# Reading a minibinder's interface with a methionine sulfoxide reductase

The surface this binder covers is made mostly of loops, with a few residues from neighboring strands, and mixes aromatic rings with polar and charged groups. It belongs to peptide-methionine (R)-S-oxide reductase from Bacillota. The binder has 76 residues and meets it mainly through two helices.

Target sequence: MHPFRVAKSEEEWRQILSPEAYRCLRQRGTEPPFTNAYYHHKAEGVYVCGACGAALFSSSTKYESGSGWPSFTEPLSSQALQEDVDLRFGMTRREINCANCGGHIGHVFTDGPAPLGLRYCTNSAALMFKPLSTITLGMG

Starting binder: QLSPIQLERFYYQLDHIFEYLKEKYGEKEADKITKLGAEKMGLKDKAFYTKPLSKKELKKAAKKFVKLYKKELKKR

All structures and binding effects here are computed predictions, with no experimental measurement behind them. Each candidate is made from the baseline, the best design so far, and compared with it. Swaps always refer to binder residues.

## Helix 1 and the target's strands

Binder E8 lies against target W69, F109 and C121 and forms a salt bridge with R119. What does E8→Q do?

Prediction: Computed binding is about level, and the baseline stays. Q8 keeps the packing and hydrogen-bonds to R119, while binder H16 gains a hydrogen bond to the target's T30 backbone. The charge appears dispensable.

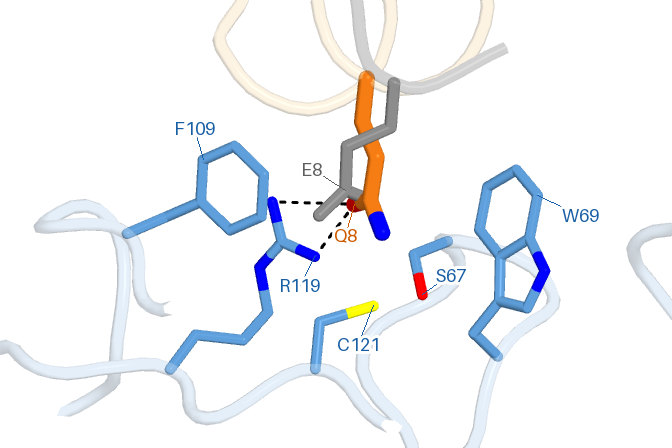
E8→Q near target W69, F109 and R119, with the old side chain gray, the new one orange and target residues blue. Throughout, dashed lines are the polar contacts of just the one model drawn; only those that persist from model to model count as bonds in the text.

Binder Y11 rests against target M91 and R93. How does Y11→F fare?

Prediction: The modelled interface improves, and F11 enters the baseline. The ring keeps both partners and adds target F89. Losing the hydroxyl probably suits these largely nonpolar neighbors.

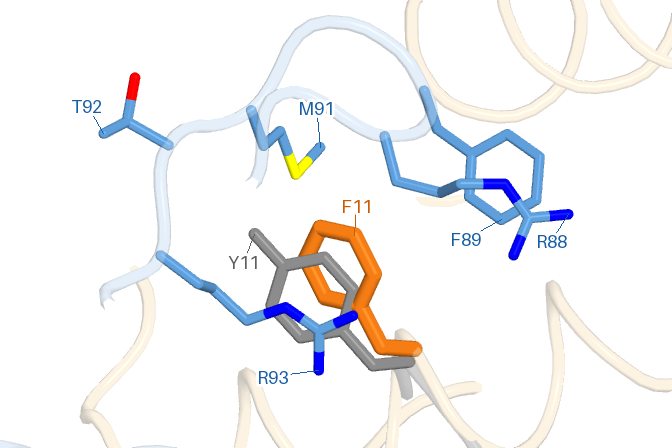
Y11→F beside target F89, M91 and R93.

Binder E8 still touches target W69, F109, C121 and R119. What follows from E8→A?

Prediction: This candidate underperforms in silico and is dropped. Its placement is too uncertain to read contacts, but a methyl group is probably too short to fill the site or reach a polar partner.

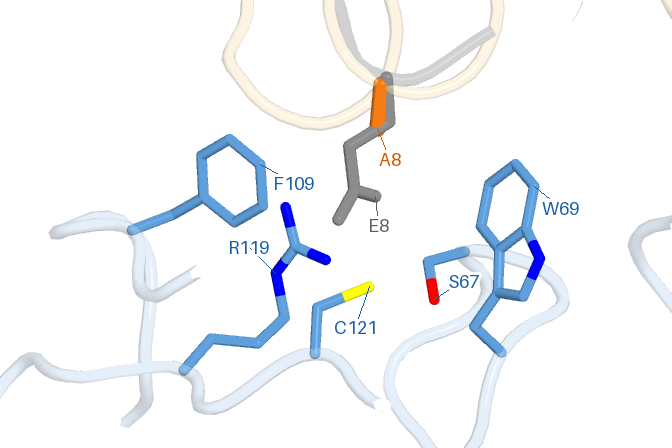
E8→A near target W69, F109 and R119.

## The F89 loop and the W69 patch

On helix 2, binder T34 touches target F89. Does T34→V matter?

Prediction: The score hardly moves, so T34 stays. Valine, which has nearly threonine's shape, makes the same contact.

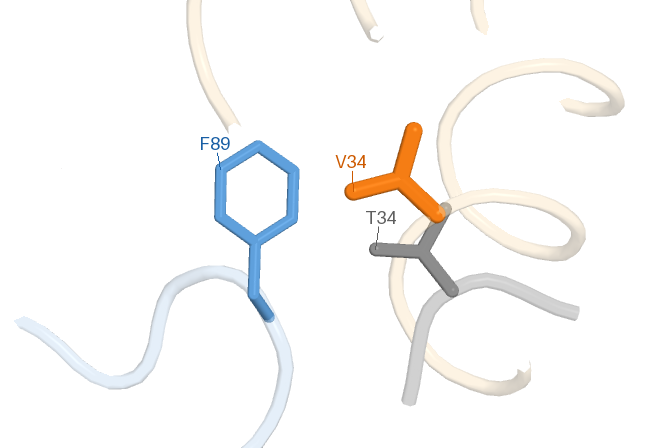
T34→V beside target F89.

Binder R9 contacts target F34 and W69 and hydrogen-bonds to the G66 and S67 backbone. Binder T34 and K35 meet target F89, and K35 also meets G90. What about R9→K + T34→Y + K35→L?

Prediction: Computed binding goes down sharply, and the set is rejected. No reliable bound arrangement emerges. Tyrosine may crowd F89, but the three effects cannot be separated.

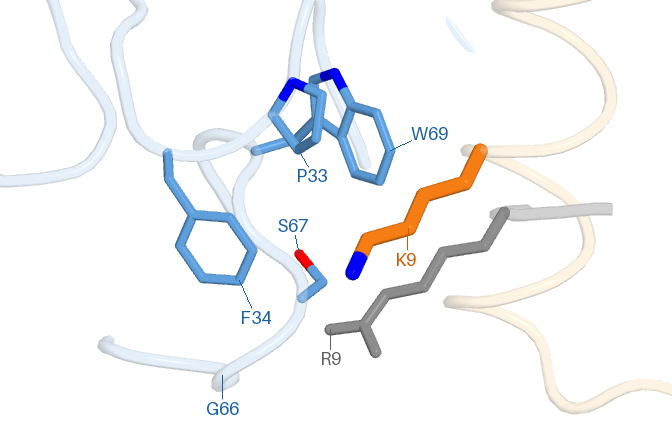
R9→K near target F34, G66, S67 and W69.

With F11 in place, binder E8 retains its packing and its salt bridge to target R119. How does E8→Q compare now?

Prediction: It is again a draw, and the baseline stands. Q8 touches only target W69 and F109, suggesting that the C121 and R119 contacts are not essential.

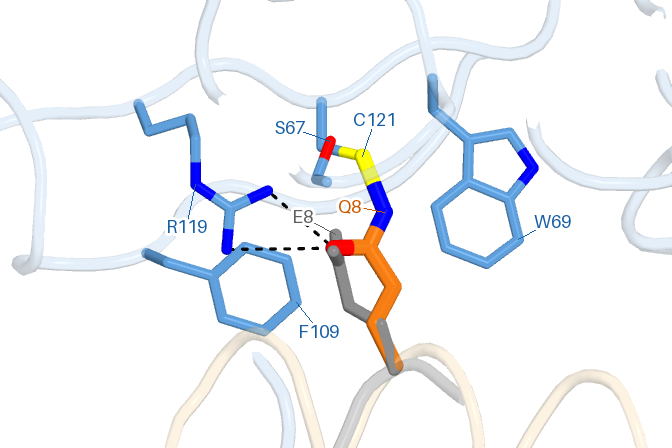
E8→Q near target W69, F109, C121 and R119.

Binder D31, on helix 2, only grazes target F89. What is the effect of D31→N?

Prediction: Computed binding is essentially unchanged, and D31 remains. N31 is just as peripheral, which may explain why the charge matters little. Binder F18 loses contact with target R88.

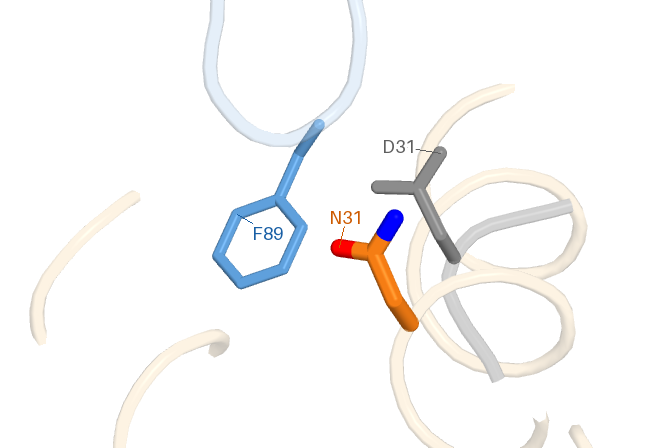
D31→N near target F89.

Binder L14, on helix 1, leans on target F89. How does L14→V turn out?

Prediction: It is inferior by the score, so leucine stays. V14 still reaches F89, while binder F18 loses target R88, as also happens at no cost with D31→N. Valine's shorter reach or weaker helix preference is a likelier cause.

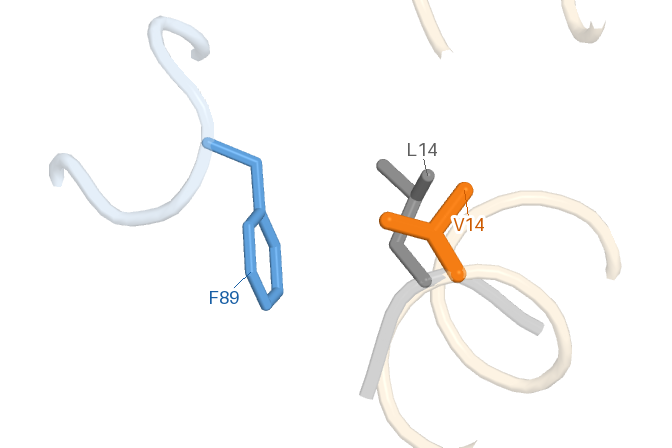
L14→V beside target F89.

Binder R9 holds the target's G66 and S67 backbone and touches F34 and W69. Binder F11 meets target F89, M91 and R93, and binder T34 meets F89. What does R9→M + F11→Y + T34→L yield?

Prediction: The candidate roughly ties and is not adopted. M9 touches only target P33, Y11 and L34 keep their predecessors' partners, and binder F18 loses target R88. Opposing effects may cancel, but the contacts do not explain the tie.

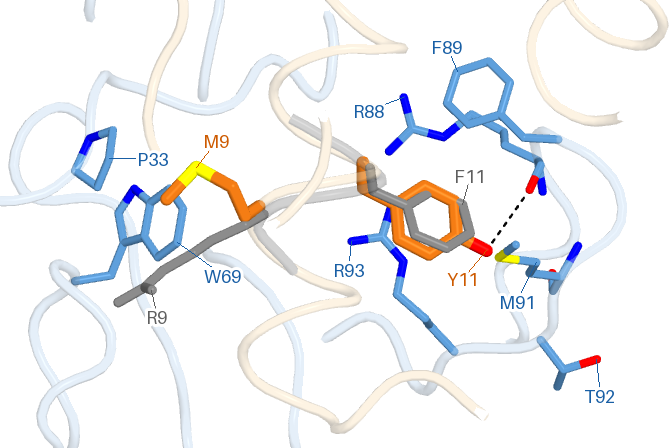
F11→Y and R9→M near target P33, W69, F89, M91 and R93.

Binder E8 sits within helix 1, against target W69, F109, C121 and R119. What happens with E8→P?

Prediction: The modelled interface deteriorates, and E8 is retained. P8 keeps only W69 and F109. Binder L7 gains target F109, and binder F18 loses target R88. Proline offers no polar tip and probably strains the helix.

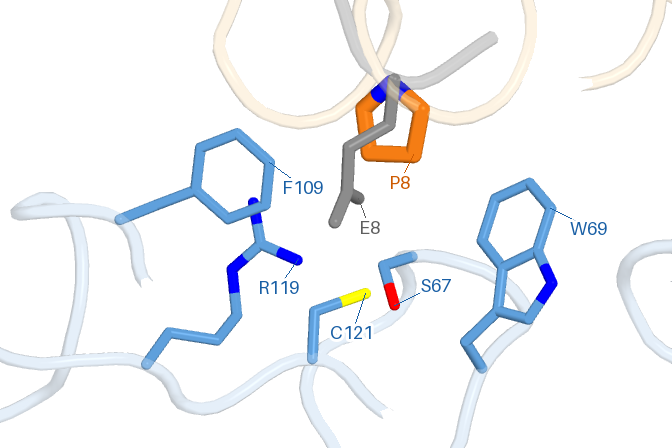
E8→P near target W69, F109 and R119.

## Helix 1 between the T30 and F89 loops

Binder E8 forms a salt bridge with target R119, binder D15 forms one with target R88, and binder K35 touches target F89 and G90. How does E8→Q + D15→E + K35→A perform?

Prediction: It outperforms the baseline in silico, and all three swaps carry forward. Q8 keeps its packing and hydrogen-bonds to R119. E15 retains the R88 bridge, touches target T30 and F89, and hydrogen-bonds to T30's side chain and backbone. A35 keeps only F89. Binder D31 gains a hydrogen bond to the F89 backbone, while binder F18 loses R88. Glutamate's extra reach may help, though no candidate isolates it.

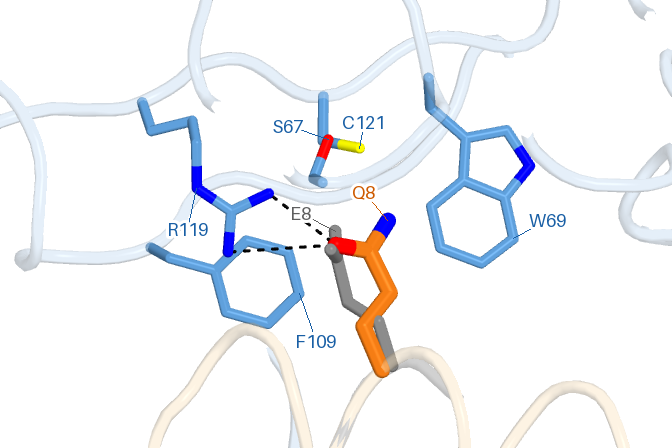
E8→Q near target W69, F109, C121 and R119.

Binder I5 touches target S67, binder Y12 spreads across target T30, E31, P32, P33 and W69, and binder T34 meets target F89. What comes of I5→H + Y12→S + T34→W?

Prediction: A large predicted loss rules it out, with no dependable binding geometry. Serine cannot cover the surface that tyrosine does, though either other swap could contribute.

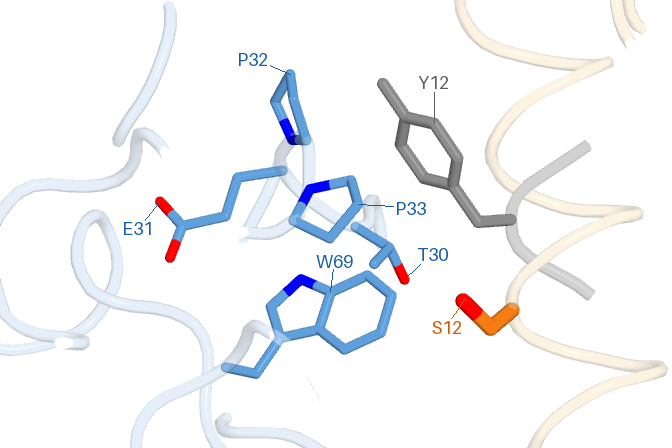
Y12→S near target T30, E31, P32, P33 and W69.

Binder Q8 contacts target W69, F109, C121 and R119, binder Y12 covers the T30 to P33 stretch and W69, and binder F18 touches target F89. What about Q8→L + Y12→S + F18→W?

Prediction: This set is far inferior by the score and is discarded. The binder cannot be placed with confidence. Both candidates with S12 fall steeply, which casts suspicion on that swap without isolating it.

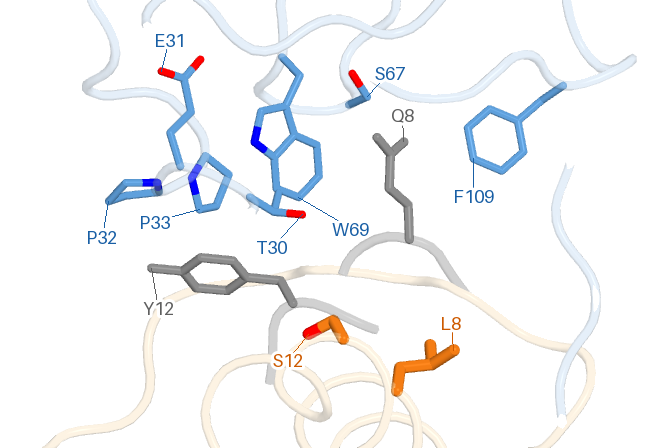
Y12→S and Q8→L, laid onto the earlier design's pose, near target P32, P33, W69 and F109.

## Helix 2 and positions away from the target

Binder T34 still meets target F89, now with A35 next door. What does T34→V do here?

Prediction: Computed binding goes up, and V34 joins the baseline. Its partner is still F89. A nonpolar side chain may suit that ring, but the contacts do not show why the same swap is neutral in the earlier background.

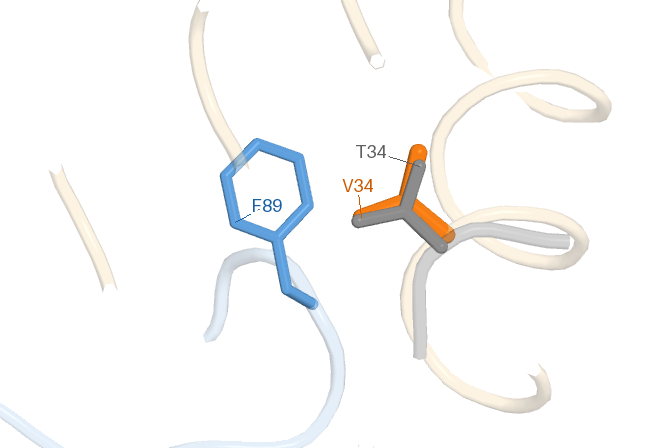
T34→V beside target F89.

Binder F10 and Q13 on helix 1 and L36 on helix 2 make no steady contact with the target. Does F10→L + Q13→N + L36→V register?

Prediction: The result is a predicted gain, and all three are kept. None of the new residues touches the target steadily, but binder Q8 gains a hydrogen bond to target R93 and binder P52 contacts target P33. A subtle shift in how the binder sits may be responsible.

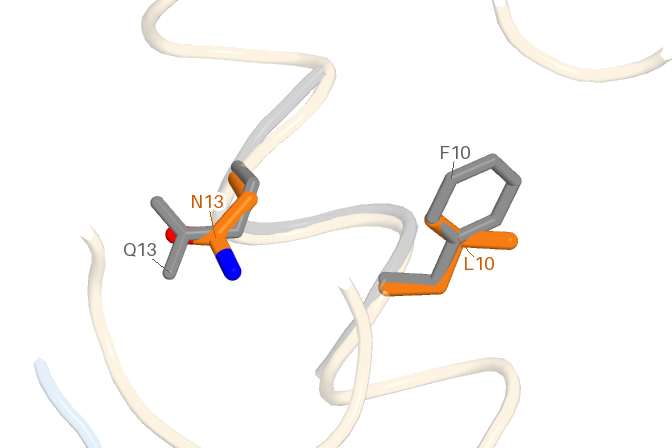
F10→L and Q13→N, with no target residue close enough to be drawn.

## The polar contacts

Binder Q8 touches target W69 and F109 and hydrogen-bonds to R93. Binder R9 touches target F34 and W69 and bonds to the G66 and S67 backbone, while binder D31 bonds to the F89 backbone. How does Q8→E + R9→L + D31→E fare?

Prediction: It underperforms in silico, leaving the baseline intact. E8 trades R93 for C121 and the R119 salt bridge. L9 touches target P33 and W69, and the binder's new E31 merely brushes target R88 and F89. The lost hydrogen bonds may together outweigh the restored bridge.

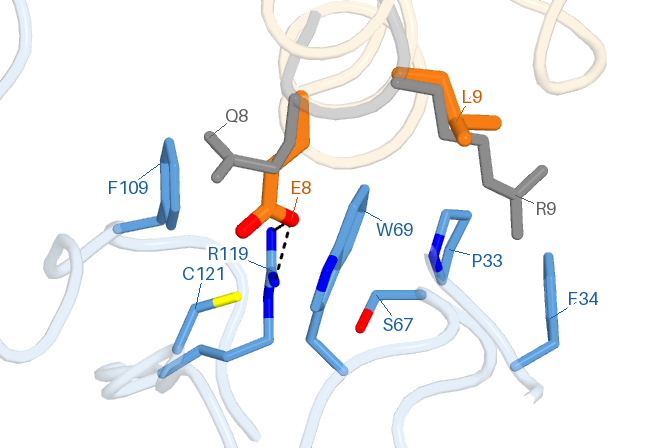
Q8→E and R9→L near target P33, F34, S67, W69, F109 and R119.

Binder Q8 bonds to target R93, binder F11 nestles among target R88, F89, M91 and R93, and binder E15 bonds to target T30 and touches F89. What results from Q8→L + F11→M + E15→Q?

Prediction: The modelled interface deteriorates severely, and none is kept. The model finds no trustworthy placement. A polar tip, a ring and a charge disappear together, so the cause remains open.

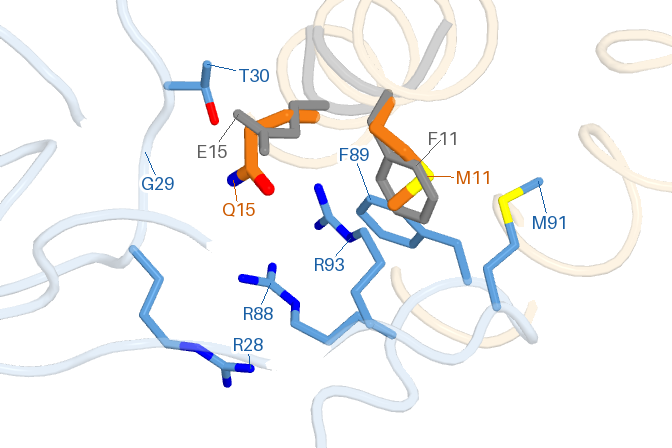
E15→Q and F11→M near target T30, R88, F89, M91 and R93.

Binder E15 touches target F89 and hydrogen-bonds to the side chain and backbone of target T30. What does E15→W do alone?

Prediction: Computed binding drops steeply, so E15 stays. W15 lies against target R23 and G29 instead, and binder Q8 gains target C121. The bulky ring apparently cannot replace glutamate's hydrogen bonds.

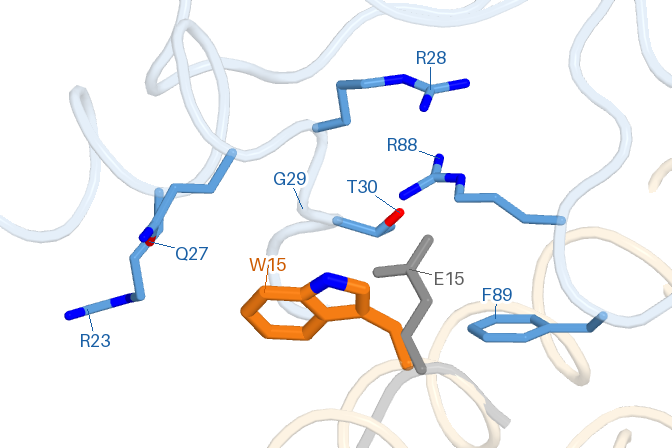
E15→W near target R23, G29, T30 and F89.

## What this surface asks of a binder

The best design carries E8→Q + F10→L + Y11→F + Q13→N + D15→E + T34→V + K35→A + L36→V. It is far superior to the start by the score, and its interface is predicted with confidence.

Final binder: QLSPIQLQRLFYNLEHIFEYLKEKYGEKEADKIVAVGAEKMGLKDKAFYTKPLSKKELKKAAKKFVKLYKKELKKR

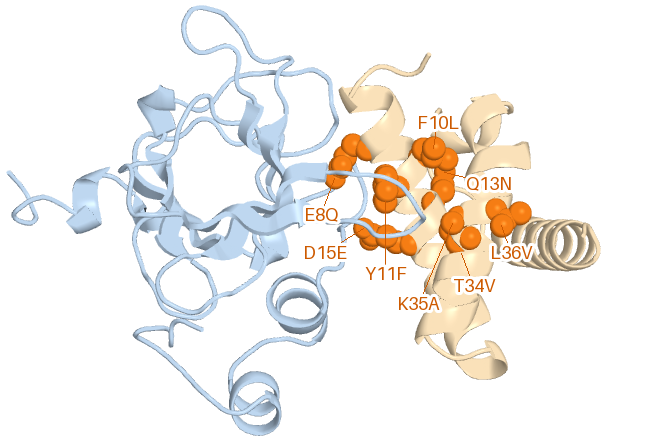
The final complex, with the target pale blue, the binder pale orange and side chains that differ from the start as orange spheres.

The predictions favor a mostly nonpolar cradle for target F89, formed by binder F11, L14, F18, V34 and A35, with D31 bonding to its backbone. Phenylalanine at 11 and leucine at 14 have direct support from single swaps, while valine's advantage at 34 depends on context.

Along helix 1, they favor a long polar side chain at 8, glutamine or glutamate, against target W69 and F109, and glutamate at 15 to reach target T30. Binder Y12 covers the target's T30 to P33 loop and appears worth keeping, although it is never changed alone. Binder R9 supplies hydrogen bonds to the target backbone, but one candidate ties without it.

The predictions disfavor alanine or proline at 8, valine at 14 and tryptophan at 15. Serine at 12, leucine at 8 and large aromatics at 34 are also suspect, though each appears only alongside other swaps.